# Shaping a nanobody against a poly(3-hydroxybutyrate) depolymerase

Our target is a Rhodocyclales protein annotated as a poly(3-hydroxybutyrate) depolymerase, possibly just one domain of it.

Target sequence: MSDIVITRKHTLGLRKARAAAERVAADLQARFDLVYTWSDSNSLVFDRPGVAGQLALARHEVALTVRLGLFYRPFRAALEDEIHAYFDREFAG

Starting nanobody: QVQLVESGGGSVQAGGSLRLSCAASGSTSGIATMGWFRQAPGKEREGVAALLVVNGTPYYANSVKGRFTVSLDNAKNTVYLQMNSLKPEDTALYYCAAIVGVLDPDGKPKLKTYWGQGTQVTVSA

Predicted structure:
């Protein structure tokens, strides 16, 4: 079961959405040590001890799921708030 | 900059007990969570037990609930793992971990995780 589930609609199209997703992922990596990789052209995977997640892109939608282990659950609210802020910045249009 | 030093690992027969210790030193004032991960050969590192420093609330993996107890001595910045009723499947390299929260200049949170070098626990049948 995922601890954070966020979905947003967007009008960027896939090319711009990929660029936006990578900026979000880079910010998450820099601030929360969430290492990411592209698992295919439209999906990012976050994987490290204690955290697993996926960001999936569609033409008009971005979706993120994150599962938090024992060490990171106390930070769920802070992490979720930051993700909403990143998505607001990158996918609001 | 937090250094973590584990001790207390060793070999024991199934049903036995061990107690691990992990002392934190350096810039420890920002430590928010301390606890233990483990990694058996060929497996991914998994969380075992964690403790919130602010209030002492413990969290356990389902596989160790009722057998393991995590505790913290705040005065010594030392977390302990009491392991009872040990099973061969508990054999692993046990890592101490600490999460430090800091604020960057714009007031936003940043988390950093520190790891110890690990201490081996071997449980023979």

The target's site combines a hydrophobic patch, formed by F32, L70, F71, Y72, P74 and F75, with P49, G50 and the charged R31, D33, D47 and E82. We number both chains sequentially, without an antibody scheme.

However plausible they look, all the structures and binding effects here are only predictions. Mutations are always on the nanobody, and we compare each design with the parent sequence, the best so far.

## 1. T33V

Predicted binding strength for T33V is higher than for the parent sequence. This CDR1 threonine rests against target F71, and valine reaches target F75 as well. Trading a hydroxyl for a methyl probably suits these aromatic neighbours. We keep it.

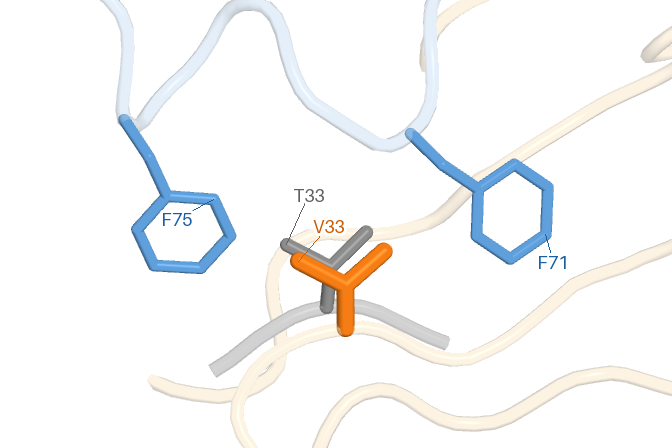
T33V beside target F71 and F75, with the old side chain gray, the new one orange and target residues blue. Only one of the repeated predictions is pictured each time, with dashes for its possible hydrogen bonds; the text follows the consensus of the predictions, so the two can differ.

## 2. P109I+K112R+T113M

For P109I+K112R+T113M, all in CDR3, the predicted binding outlook is positive. M113 gives up threonine's hydrogen bond to target Y72 and lies against target F71. I109 keeps the backbone hydrogen bond to target R31 but leaves target F32, while position 112 still only grazes target D33. Added hydrophobic contact may help, though we cannot apportion the credit. All three carry forward.

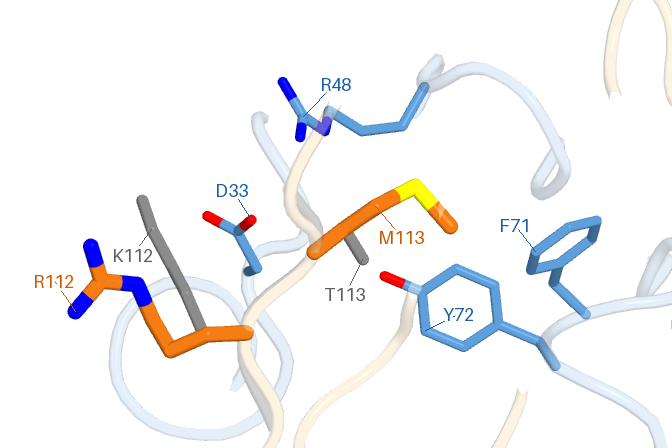
T113M and K112R with target D33, R48, F71 and Y72.

## 3. K108R

With K108R, predicted recognition of the target is essentially unchanged. Either side chain forms a salt bridge with target E82. Arginine adds a backbone hydrogen bond to target R31 but also brings like charges together there, and the effects may cancel. We stay with lysine.

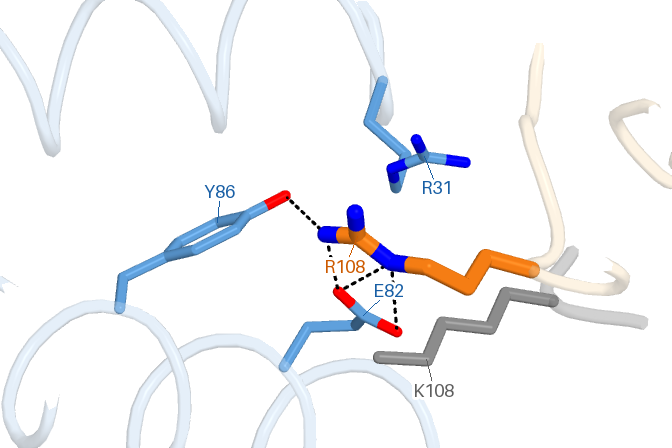
K108R with target R31, E82 and Y86.

## 4. Y59M+K108Q

Y59M+K108Q has far lower predicted affinity than the parent sequence. The nanobody sits differently: CDR2 position 59 moves from target L70 and P74 to target Y72 and F75. Neutral Q108 loses the salt bridge to target E82 and finds no lasting partner. Either mutation could drive the shift, and we keep neither.

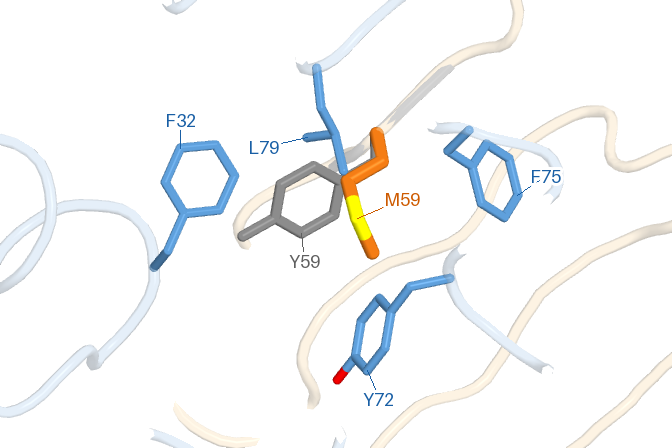
Y59M with target F32, Y72, F75 and L79, the old binder laid onto the new pose.

## 5. I99L+G101A

What happens with I99L+G101A is that predicted binding goes up. In CDR3, leucine meets target F71, Y72 and F75, just as isoleucine does. Alanine gives position 101 a contact with target F75, which the nanobody's V33 now leaves. A snugger fit around these rings may explain the gain, and the pair joins the parent sequence.

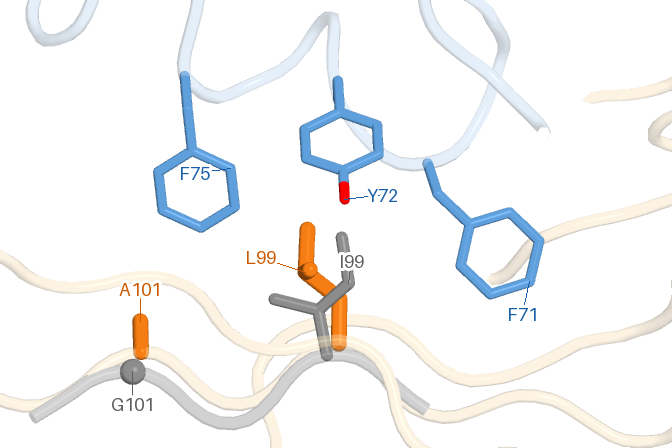
I99L and G101A with target F71, Y72 and F75.

## 6. A32S+L99R+D106I

Take A32S+L99R+D106I: predicted binding falls sharply. R99 gains a salt bridge to target D33 and a hydrogen bond to target Y72, but leaves target F71. S32 pulls back from target F75, I106 has no stable contact, and the nanobody's D104 loses its salt bridge to target R31. The new polar bonds apparently cannot repay these losses, so the parent sequence stands.

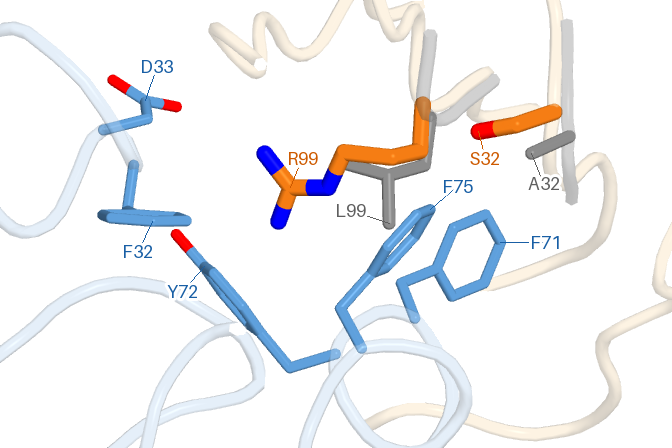
L99R and A32S with target F32, D33, F71, Y72 and F75.

## 7. Y59W+D104K

Predicted binding strength for Y59W+D104K is below that of the parent sequence. Tryptophan stays on target L70, hydrogen bonds to its backbone and reaches target P74. But reversing the charge at CDR3 position 104 removes the salt bridge to target R31, a plausible cause of the decline. We drop both.

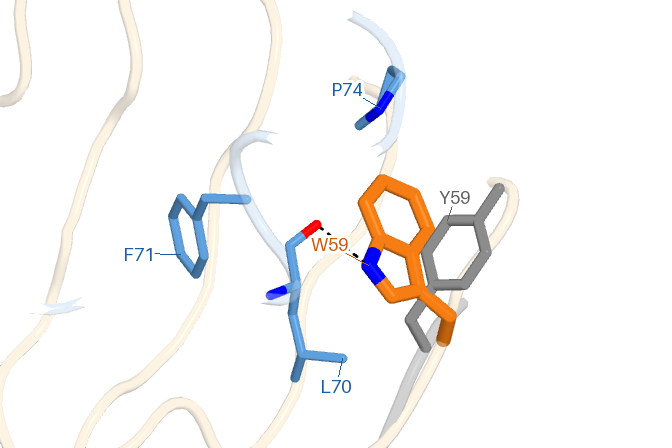
Y59W with target L70, F71 and P74.

## 8. G35R+Y59V+D106N

The predicted outlook for G35R+Y59V+D106N is strongly negative. No reliable binding arrangement emerges, so we have no new contacts to read. In the parent sequence, CDR1's G35 just brushes target F71, and a long, charged arginine may not fit there. We move on without these mutations.

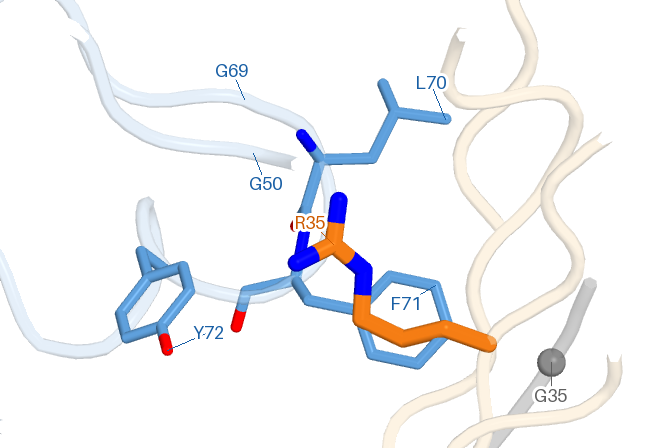
G35R with target G50, G69, L70, F71 and Y72, the variant laid onto the earlier design's pose.

## 9. A50Y+I109D+L111S

With A50Y+I109D+L111S, predicted recognition is much poorer. Again the model cannot place the nanobody with confidence. In the parent sequence, A50 meets target L70 and F71, I109 now rests on target F75, and L111 covers target F32, Y72 and F75. Enlarging the first and making the others polar could each spoil the fit. None carries forward.

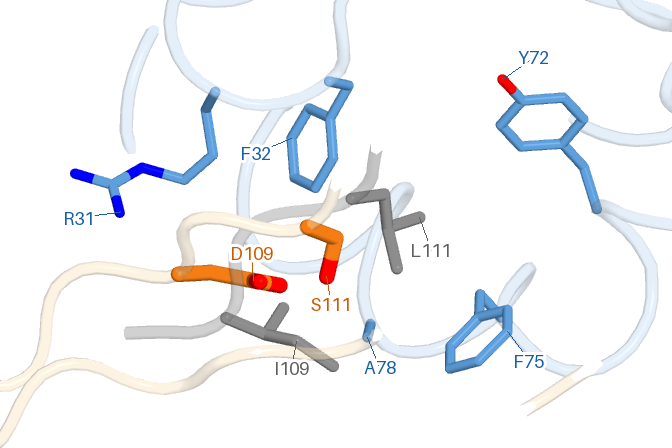
L111S and I109D with target R31, F32, Y72, F75 and A78, the variant laid onto the earlier design's pose.

## 10. A50L+K110E

A50L+K110E comes out far below the parent sequence in predicted affinity. Yet L50, in CDR2, still touches target L70 and F71, and E110 adds a salt bridge to target R31. The contacts don't explain this, although leucine may be too bulky where alanine fits. We discard the pair.

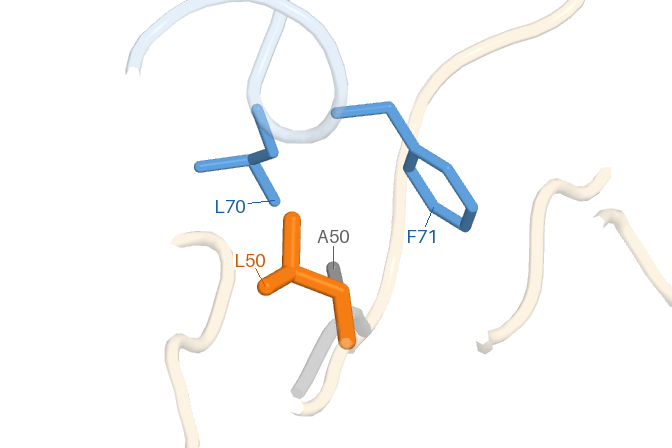
A50L with target L70 and F71.

## 11. G35N+I109A+L111M

What G35N+I109A+L111M does to predicted binding is lower it steeply. We get no trustworthy model of the complex. Asparagine might crowd target F71, alanine might fall short of target F75, and methionine reshapes a central contact. This design cannot separate them, and the parent sequence stays.

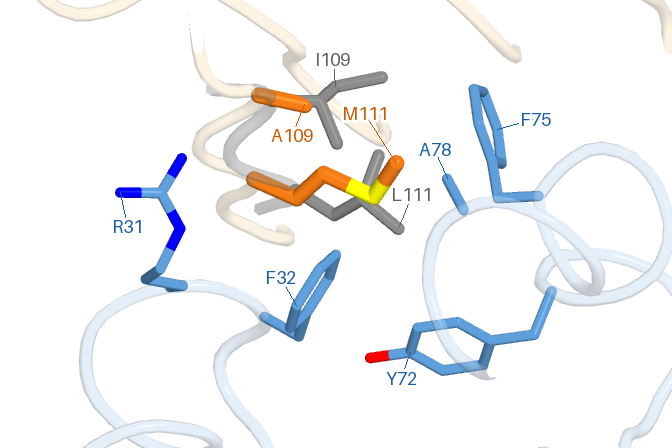
L111M and I109A with target R31, F32, Y72, F75 and A78.

## 12. M34Y+Y59K+L111M

Now consider M34Y+Y59K+L111M: predicted binding stays about level. M111 preserves leucine's contacts with target F32, Y72 and F75, and the backbone hydrogen bond to target R31. Position 34 remains at the margin of target F71, while K59 largely lets go of target L70. So methionine seems tolerable at 111, and tyrosine dispensable at 59. Without a gain, we keep the parent sequence.

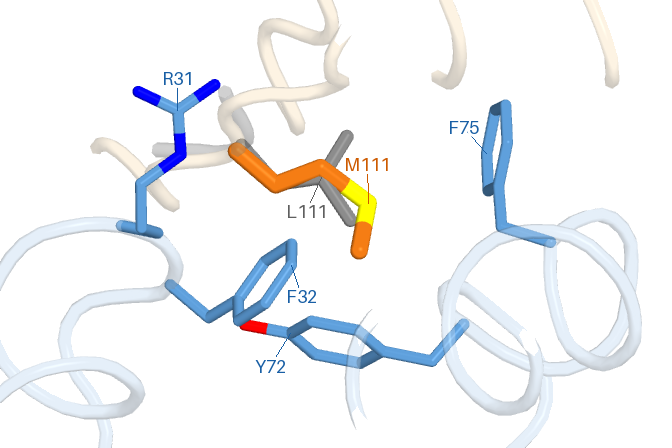
L111M with target R31, F32, Y72 and F75.

## 13. A97Y

Predicted binding strength for A97Y is far lower than for the parent sequence. This CDR3 position still touches target F71, but the nanobody's L99 loses that ring, its A50 loses target L70, and its L52 loses target P74. Tyrosine probably acts as a wedge, holding the surfaces apart. Alanine stays.

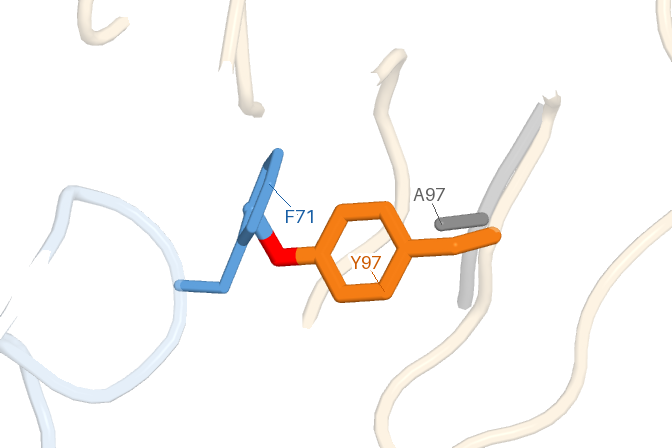
A97Y beside target F71.

## 14. L99I+I109K

For L99I+I109K, the predicted outlook is negative. I99 meets the same target rings as leucine. K109 makes a backbone hydrogen bond to target R31 but leaves target F75, as does the nanobody's A101. Thinner coverage of that ring may be the cost, even with the nanobody's V33 returning to it. We retain neither mutation.

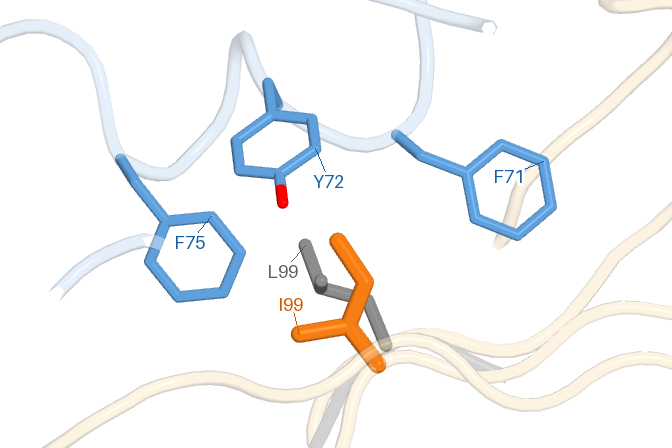
L99I with target F71, Y72 and F75.

## 15. V33I+G35A+Y59W

With V33I+G35A+Y59W, predicted recognition is much weaker. I33 and W59 both reach target P74, and A35 presses on target F71. Meanwhile, the nanobody's F37, R45 and A50 lose target G50, P49 and F71, respectively. Extra bulk may lift this face away, so the parent sequence remains. Every design replacing G35 fares badly, though always alongside other mutations.

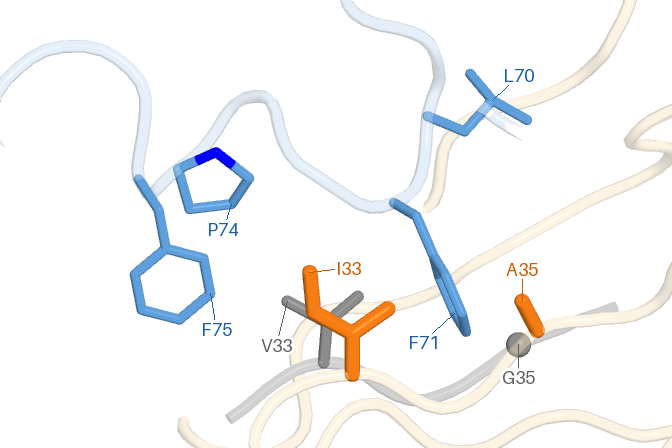
V33I and G35A with target L70, F71, P74 and F75.

## 16. L99I+I109T+R112K

L99I+I109T+R112K has lower predicted affinity than the parent sequence. I99 keeps the aromatic contacts, but the nanobody's positions 101 and 109 again leave target F75, and K112 only skims target D33, where arginine sits closely. The resemblance to design 14 suggests that L99, I109 or both matter. We set this design aside.

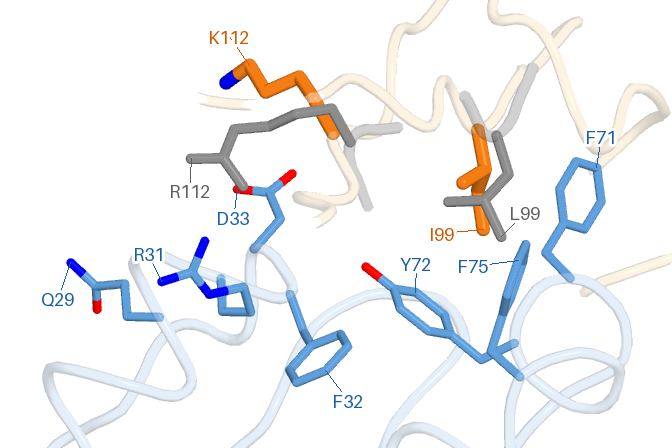
L99I and R112K with target Q29, R31, F32, D33, F71, Y72 and F75.

## What the predictions favor

The best design is design 5, carrying T33V+I99L+G101A+P109I+K112R+T113M. It is predicted to bind far better than the starting nanobody, with a confidently modelled interface.

Final sequence: QVQLVESGGGSVQAGGSLRLSCAASGSTSGIAVMGWFRQAPGKEREGVAALLVVNGTPYYANSVKGRFTVSLDNAKNTVYLQMNSLKPEDTALYYCAALVAVLDPDGKIKLRMYWGQGTQVTVSA

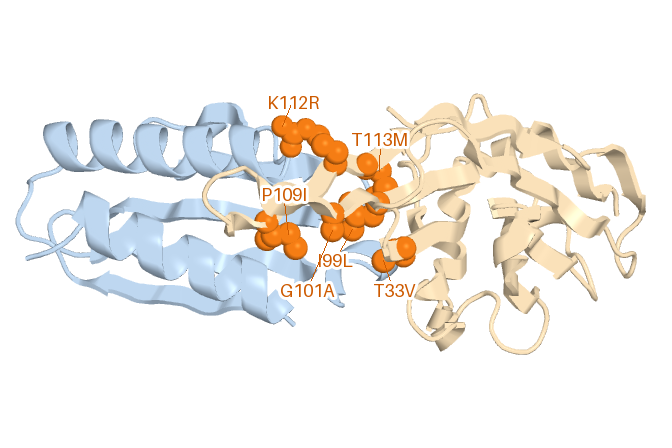
The final complex, with the target pale blue, the binder pale orange and side chains that differ from the start as orange spheres.

So what does this target want? The predictions favor fitted hydrophobic side chains around its F71, Y72 and F75, supplied by the nanobody's V33, L99, A101, I109, M113 and leucine or methionine at 111. The nanobody's framework residues F37, R45 and W115 cover target P49.

At the charged edge, they favor keeping an acidic residue at nanobody position 104 and the backbone hydrogen bond from 111, both facing target R31, with lysine or arginine at 108 near target E82.

Near target F71, they favor staying small: the nanobody's G35, A50 and A97, although only 97 is tested alone. Avoid bulk there, and avoid trading hydrophobic contact for polar side chains at 99, 109 or 111, even when a new salt bridge is on offer.